The target was very short patch repair endonuclease, a bacterial enzyme that nicks DNA at T:G mismatches. The site combined a lysine-rich loop, a neighbouring helix with both acidic and hydrophobic side chains, and a basic patch near the C-terminus.

Target sequence: MDRLSPERRSWLMSRIRGANTKPEIQVRSLLHRMGYRFRLHRRDLPGTPDIVLPGRRVVVFVHGCFWHGHACKRTKMPKSREDYWLEKIEGNRRRDARKRKELRELGWKVVIVWECEIKRSERLARRMRATLGE

Starting antibody Fv: VH: QVQLQQSGPELVKPGASVKISCKASGYSSKYVYMSWVKQRPGEGPEWIGRIIPYFGSTSSTGKFKDKATLTADKSSNTAYIHLSSLTSEDSAVYFCARGDALIDMDYWGQGTTLTVSS VL: DIQMTQSPASLSASVGEAVTITCRLSENVDNLLAWYQQKQGKSPQLLVYRASELKEGVPSRFSGSGSGTQFSLKINSLQPEDFGTYYCQHDDDDPLTFGGGTKLEIK

Predicted starting complex, target first:
């Protein structure tokens, strides 16, 4: 039984080859398998969220743990140029906060999925169900 | 040499809140992890969570999500744990411990005894 | 959460003997396991990280080994200052958890 549209199957196959969008593809694939309807990259929304669920008025960002300063065990700060990397990450965190505020003011619920959460897909699925409802 | 000095013992009533501090010195790196650990008498340590003081980002055990809030003031090199809605089950020694992504709990504070008593 | 089982829960040994403490985990953590020593009334002190790396200043009579789900701490030629409680702790995914401890008494 084919549960993917031809358009979505083609998109999925191209992203599997793409490598550096892998976390986004994995989260999109998980949500699709769970039965959620979503759109990708709504151009009319601040920050161009990775995943948009319009019927639930939810946006999902998939964040890399290093670049967004996540306090998990899976990040490792480069030993050289610490101040440079800290400032870069701090800038990303400020931008993240601003985009979340803009989206909430527009009436959207903002959900963050961290790269490190994808490894435990069953745990992530439970969090998504609890957060998004069914 | 790394030193972690915690605030003194606390005796509080059930339902109250408490804030325990951990002042760090003896290192120059800005990117460190500060963990908090609970240990009740006769029991082993229990990890509560960690904060990256530079960013203020935290990770914690779900059990403590509504019990403990981790904060930090990077300008004073001080980390804090705020414990709320205290019960007798919260009576324990609370430790702070510094580390990084490689070793979470390399250096430990002296501990702060919290007693919740009616 | 990763469950950790230490054995034995307690043991007694004489100065100069060797002892081995084991730690079994419910999940594979590769080499991300640490060992701590805690003396009564004191904070834990790191002995071993990444299964087998001694922290600077720890005597060479301590050694750690293992990977995956089974780990050991060995103390060769016990000294009077080695008594106390020993804990394993996994350093993999959050939440971090500790073993139940092994109380070591010197005869």
């Amino acid at each position: 039984m084919d549960r993917l549209s031809p358009e979505r199957r083609s998109w999925l196959m191209s992203r599997i080859r793409g490598a550096n969008t892998k976390p986004e593809i994995q989260v999109r694939s998980l949500l699709h398998r769970m039965g959620y309807r979503f759109r990708l990259h709504r151009r009319d929304l601040p920050g161009t969220p990775d995943i948009v669920l319009p019927g639930r008025r939810v946006v999902v960002f998939v964040h890399g743990c290093f670049w967004h300063g996540h306090a998990c065990k899976r990040t490792k700060m480069p030993k050289s140029r610490e101040d440079y990397w800290l400032e870069k990450i701090e800038g990303n965190r400020r931008r993240d906060a601003r985009k979340r505020k803009e989206l909430r003011e527009l009436g959207w619920k903002v959900v963050i999925v961290w790269e490190c959460e994808i490894k435990r897909s069953e745990r992530l699925a439970r969090r998504m169900r609890a957060t998004l409802g069914e | 040499q790394v030193q972690l000095q915690q605030s003194g013992p606390e005796l509080v009533k059930p339902g109250a809140s408490v804030k325990i501090s951990c002042k760090a010195s003896g290192y120059s790196s800005k990117y460190v992890y500060m963990s908090w650990v609970k240990q009740r008498p006769g029991e082993g340590p229990e990890w509560i969570g960690r904060i990256i003081p530079y960013f203020g980002s935290t990770s914690s055990t779900g059990k403590f999500k509504d019990k403990a809030t981790l904060t930090a003031d990077k300008s004073s090199n001080t980390a804090y744990i705020h414990l709320s809605s205290l019960t007798s089950e919260d009576s324990a020694v609370y430790f702070c411990a510094r580390g990084d992504a490689l070793i979470d709990m390399d250096y430990w504070g002296q501990g702060t005894t919290l007693t919740v008593s009616s | 959460d990763i469950q950790m089982t230490q054995s034995p829960a307690s043991l007694s040994a004489s100065v100069g003997e060797a002892v081995t403490i084991t730690c079994r985990l419910s999940e594979n953590v590769d080499n991300l396991l640490a060992w701590y020593q805690q003396k009564q009334g004191k904070s834990p002190q790191l002995l071993v990280y990444r299964a087998s790396e001694l922290k600077e200043g720890v005597p060479s009579r301590f050694s750690g080994s293992g990977s995956g789900t089974q780990f050991s701490l060995k103390i060769n030629s016990l000294q009077p200052e080695d008594f106390g409680t020993y804990y394993c702790q996994h350093d993999d995914d959050d939440p971090l958890t500790f073993g139940g401890g092994t109380k070591l008494e010197i005869k």

All structures and outcomes here were computed, with each effect judged from predicted interfaces rather than measured. Numbering is sequential along each chain, not by an antibody scheme. Binder residues carry VH or VL, and unlabelled residues belong to the target. Each candidate was built on and compared with the template, meaning the best design up to that point.

The first candidate was VH A101G in CDR-H3, where the alanine's backbone hydrogen-bonded to K73. The predicted effect was positive, and the candidate became the template. The glycine only grazed K73 and T75, so new contacts did not explain the gain. Losing the methyl group may have let the loop settle more comfortably against the target.

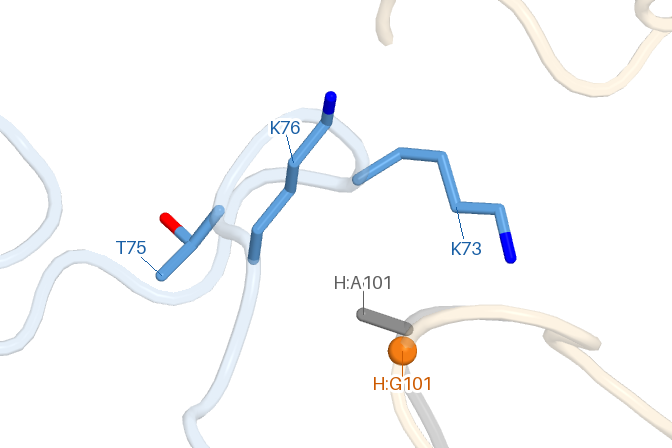
VH A101G near the target's K73, T75 and K76, with the old side chain in gray, the new one in orange and target residues in blue. The close-ups each come from a single predicted structure, whose polar contacts are dashed; only those that persist from model to model count as bonds in the text.

VH Y31E replaced a CDR-H1 tyrosine that lay against M77 and L86 and made a backbone hydrogen bond to E82. This scored far below the template and was dropped. The complex could not be modelled reliably, but a plausible cause was swapping a hydrophobic contact for a negative charge near the acidic E82 and D83.

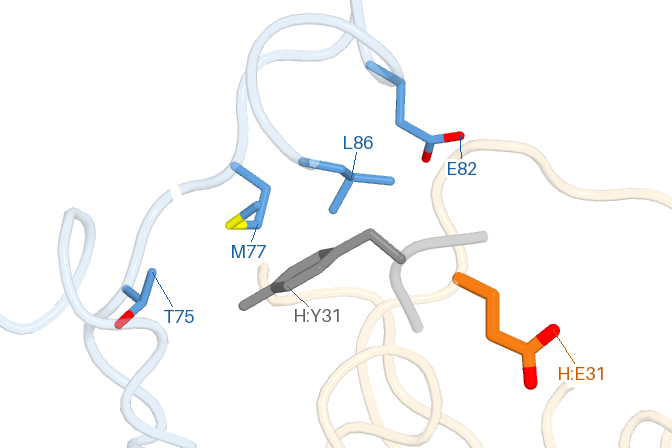
VH Y31E with the target's T75, M77, E82 and L86.

Next came VH I103L/VL D92E. The CDR-H3 isoleucine just brushed K73, while the CDR-L3 aspartate formed salt bridges with R74, K119 and R120. The modelled interface was about as good as before, and the template stayed. The leucine found no lasting contact and the glutamate kept only K119, suggesting that the arginine pairings were dispensable or offset by small gains nearby.

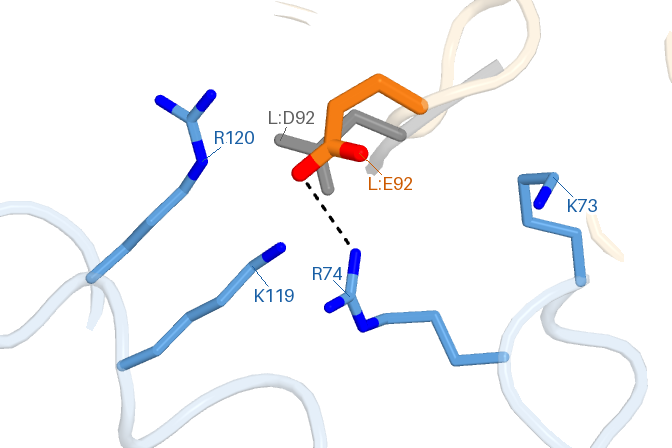
VL D92E with the target's K73, R74, K119 and R120.

VH L102W changed a CDR-H3 residue that had only marginal contact with K73. The modelled interface improved, and the replacement was kept. Tryptophan rested against K76 and hydrogen-bonded to the M77 backbone, while VH Y33 and VH G101 gained hydrogen bonds to T75 and K76. An indole probably suited this spot because it offers both a broad face for a lysine's aliphatic stem and an NH for an exposed carbonyl.

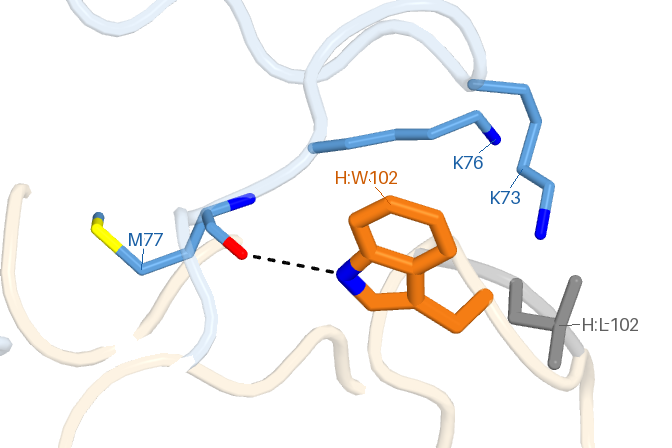
VH L102W with the target's K73, K76 and M77.

VH K30Y/W102E altered that tryptophan together with a CDR-H1 lysine, which had a salt bridge to D83, a backbone hydrogen bond to E82 and contact with L86. Predicted affinity was lower, so neither was adopted. The tyrosine retained only L86. The glutamate paired with K76, but the hydrogen bonds from CDR-H3 to K76 and M77 disappeared. An exposed charge pair was apparently poor compensation, though either replacement could have been responsible.

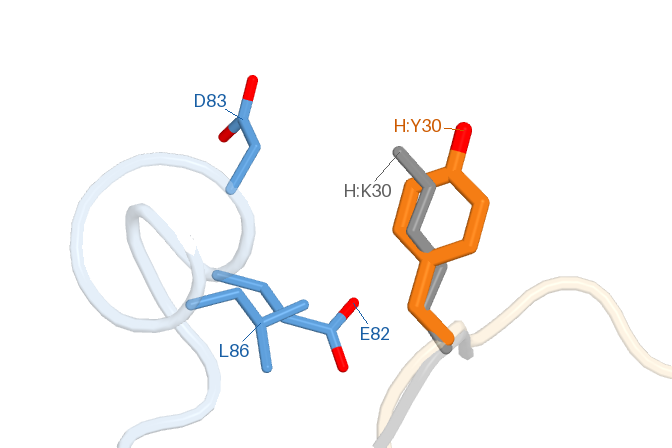
VH K30Y with the target's E82, D83 and L86.

VH Y31L/Y54W replaced the tyrosine on M77 and L86 along with one in CDR-H2 that contacted L86 and hydrogen-bonded to E90. The candidate scored level with the template and was set aside. Leucine covered M77, P78, E82 and L86, and tryptophan preserved the L86 contact and E90 hydrogen bond. Salt bridges from VH K30 and VH K74 were lost, but similar side-chain chemistry seemed enough to maintain this region.

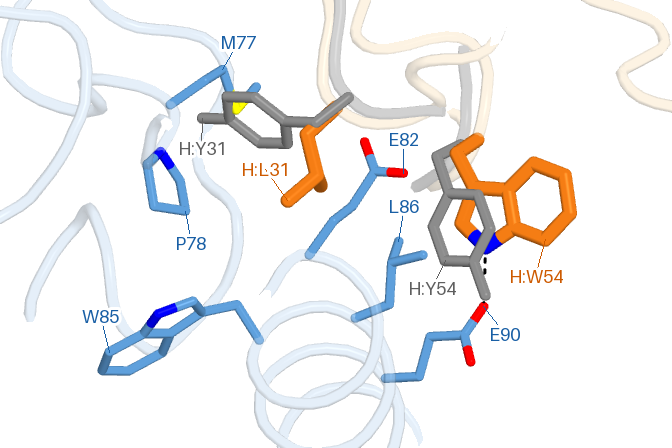
VH Y31L/Y54W with the target's M77, P78, E82, W85, L86 and E90.

In VH I52A/S57T/VL D91Y, the outgoing CDR-H2 isoleucine sat on A71, the serine hydrogen-bonded to the G69 backbone, and the CDR-L3 aspartate formed a salt bridge with K73. The predicted effect was strongly negative, and the candidate was discarded. With no dependable binding mode to inspect, the loss could not be assigned to any one replacement.

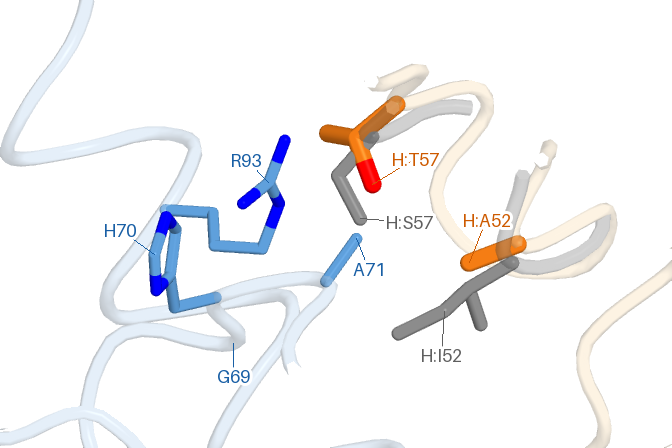
VH I52A/S57T with the target's G69, H70, A71 and R93.

VH S57T was then tested alone, at the serine bonded to G69. The modelled interface deteriorated sharply, leaving the template in place. Threonine kept the hydrogen bond, so the contacts gave no explanation. Its branched side chain may have fitted badly so close to the target backbone, and it could have accounted for the preceding result too.

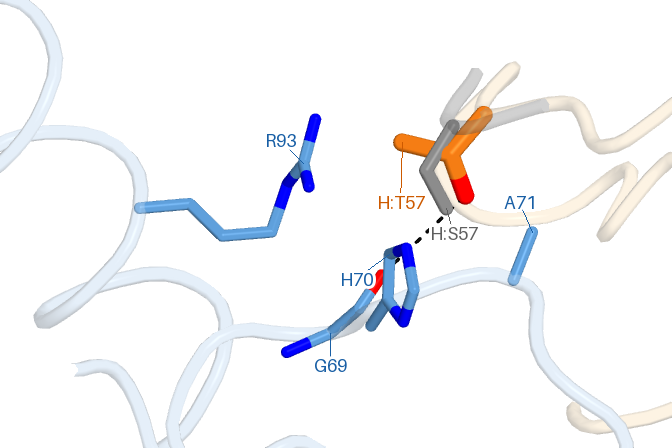
VH S57T with the target's G69, H70, A71 and R93.

VH Y31S/G101K/VL D93E changed the tyrosine on M77 and L86, the glycine bonded to K76, and a CDR-L3 aspartate paired with R74 and R120. Predicted affinity was much lower, and all were rejected. Serine hydrogen-bonded to E82 but left L86, lysine reached K76 and M77, and glutamate paired with R120 and R123. Meanwhile, VH Y54 and VH F55 lost hydrogen bonds to E90 and R93. A weakened hold on the helix, or added positive charge beside a basic loop, may have outweighed the new contacts.

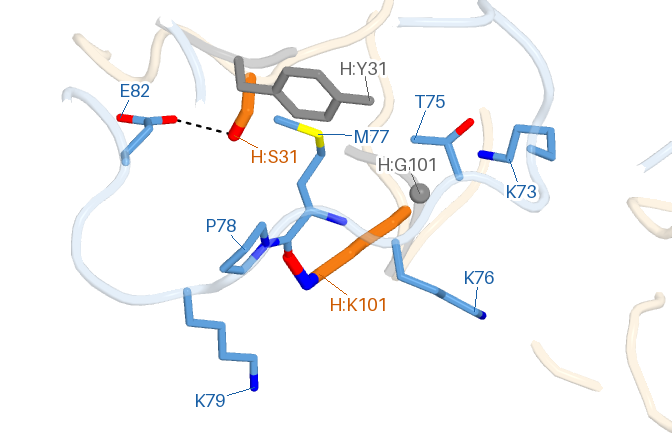
VH Y31S/G101K with the target's K73, T75, K76, M77, P78, K79 and E82.

VH S29N/G101Y combined a replacement at the same glycine with one at a CDR-H1 serine that hydrogen-bonded to E82. It scored far below the template and went no further. No convincing complex emerged. Crowding at VH 101 would fit the results with alanine and lysine, although the asparagine could not be ruled out.

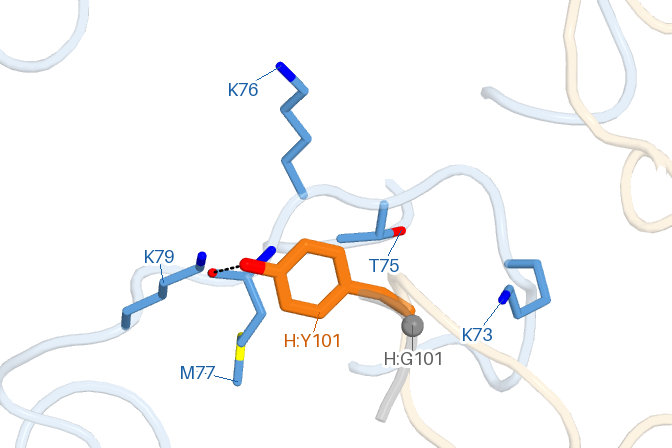
VH G101Y with the target's K73, T75, K76, M77 and K79.

VL D91W replaced the aspartate that both lay against K73 and formed a salt bridge with it. The predicted effect was essentially neutral, so the aspartate stayed. Tryptophan still contacted K73, and its ring may have made up for the lost charge pair.

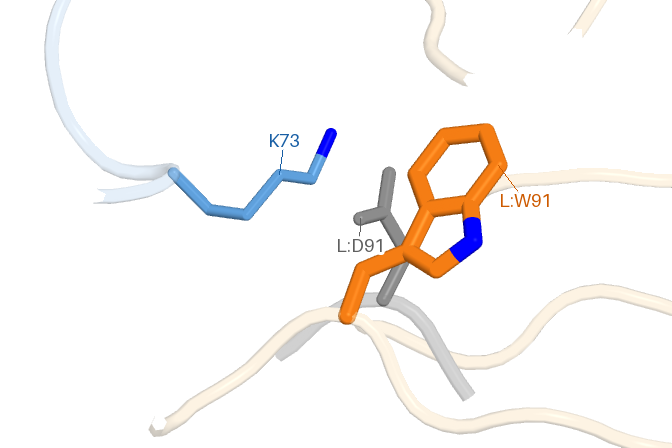
VL D91W with the target's K73.

VH V32S/Y33H involved a CDR-H1 valine with no persistent target contact and a tyrosine that touched A71 and C72 and hydrogen-bonded to the C72 and T75 backbones. The pair scored above the template and took its place. Serine stayed off the target, and histidine kept only the T75 hydrogen bond. VH R50 gained contact with C72 and VH I52 with T75, while the VH G101 hydrogen bond moved from K76 to K73. The smaller ring may have let its neighbours approach, but the serine could also have reshaped the loop.

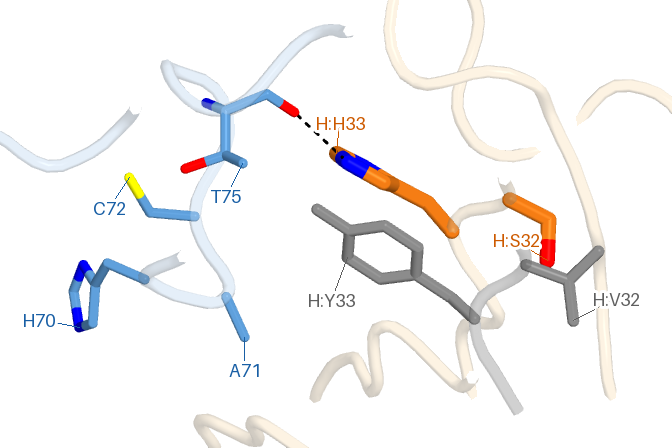
VH V32S/Y33H with the target's H70, A71, C72 and T75.

VH S57A removed the hydroxyl that bonded to the G69 backbone. Predicted affinity hardly changed, and the template was retained. Alanine rested on A71 instead. Considered alongside threonine, this suggested that small size mattered more here than the hydrogen bond.

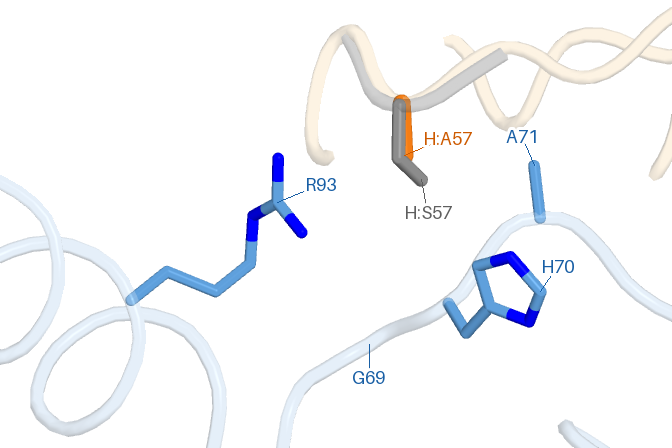
VH S57A with the target's G69, H70, A71 and R93.

VH I52T/D104E changed the isoleucine now lying on A71 and T75 and a CDR-H3 aspartate paired with K73. The modelled interface deteriorated, and the pair was dropped. Threonine touched only A71, and glutamate lost K73 despite having the same charge. Reduced hydrophobic coverage, a misplaced carboxylate or both were likely causes.

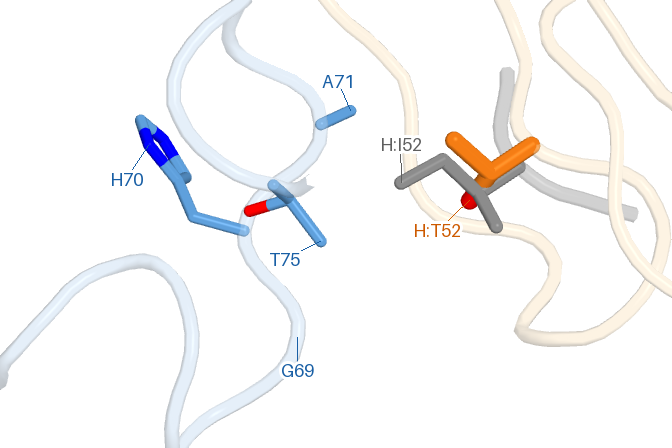
VH I52T with the target's G69, H70, A71 and T75.

VH S29F/S57A/VL D92Y replaced the serines bonded to E82 and G69 and the aspartate that by then paired only with K119. The predicted effect was positive, making this the template. Phenylalanine made no lasting target contact, alanine skimmed G69, A71 and R93, and tyrosine lightly touched K73 and K119. However, VH Y31 moved from T75 and M77 toward E82 and D83, hydrogen-bonding to the latter. The benefit was probably indirect, and since VH S57A alone had been neutral, it presumably required at least one of the other replacements.

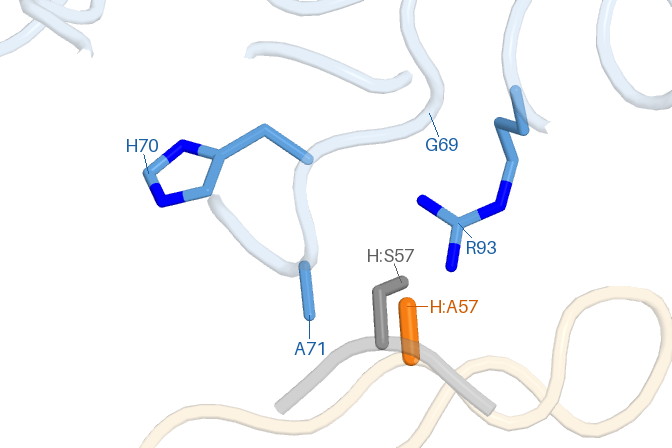
VH S57A with the target's G69, H70, A71 and R93.

That candidate was the best overall, carrying VH S29F/V32S/Y33H/S57A/A101G/L102W and VL D92Y. It scored far above the starting antibody, with a confidently predicted interface.

Final sequence: VH: QVQLQQSGPELVKPGASVKISCKASGYSFKYSHMSWVKQRPGEGPEWIGRIIPYFGATSSTGKFKDKATLTADKSSNTAYIHLSSLTSEDSAVYFCARGDGWIDMDYWGQGTTLTVSS VL: DIQMTQSPASLSASVGEAVTITCRLSENVDNLLAWYQQKQGKSPQLLVYRASELKEGVPSRFSGSGSGTQFSLKINSLQPEDFGTYYCQHDYDDPLTFGGGTKLEIK

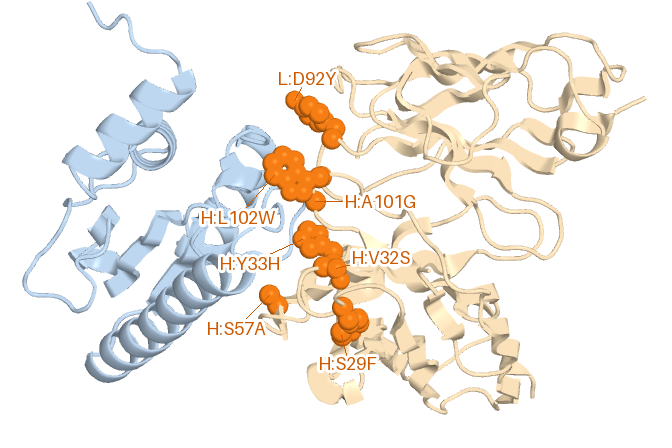
The whole final complex, with the target in pale blue, the binder in pale orange and side chains that differ from the start as orange spheres.

Taken together, the predictions favored a close fit along the target's A71–K79 loop. That meant glycine at VH 101, tryptophan at VH 102 against K76 and K79, and hydrogen bonds to the target backbone from VH H33, R50, S59, D100 and W102, with hydrophobic VH I52 covering A71, T75 and M77. On the helix, they favored large hydrophobic or aromatic side chains at VH 31, 54 and 55 around L86. Acidic VH D104 and VL D91 met K73, and VL E27 and D93 met R120, although the salt bridges from VL 91 and 92 were replaceable.

The clearest things to avoid were glutamate at VH 31 and threonine at VH 57, where serine or alanine fitted. On the weaker evidence of combined replacements, the predictions also disfavored bulk at VH 101, shrinking VH 31 to serine, shrinking VH 52, lengthening VH D104, and giving up VH K30 or the tryptophan at VH 102.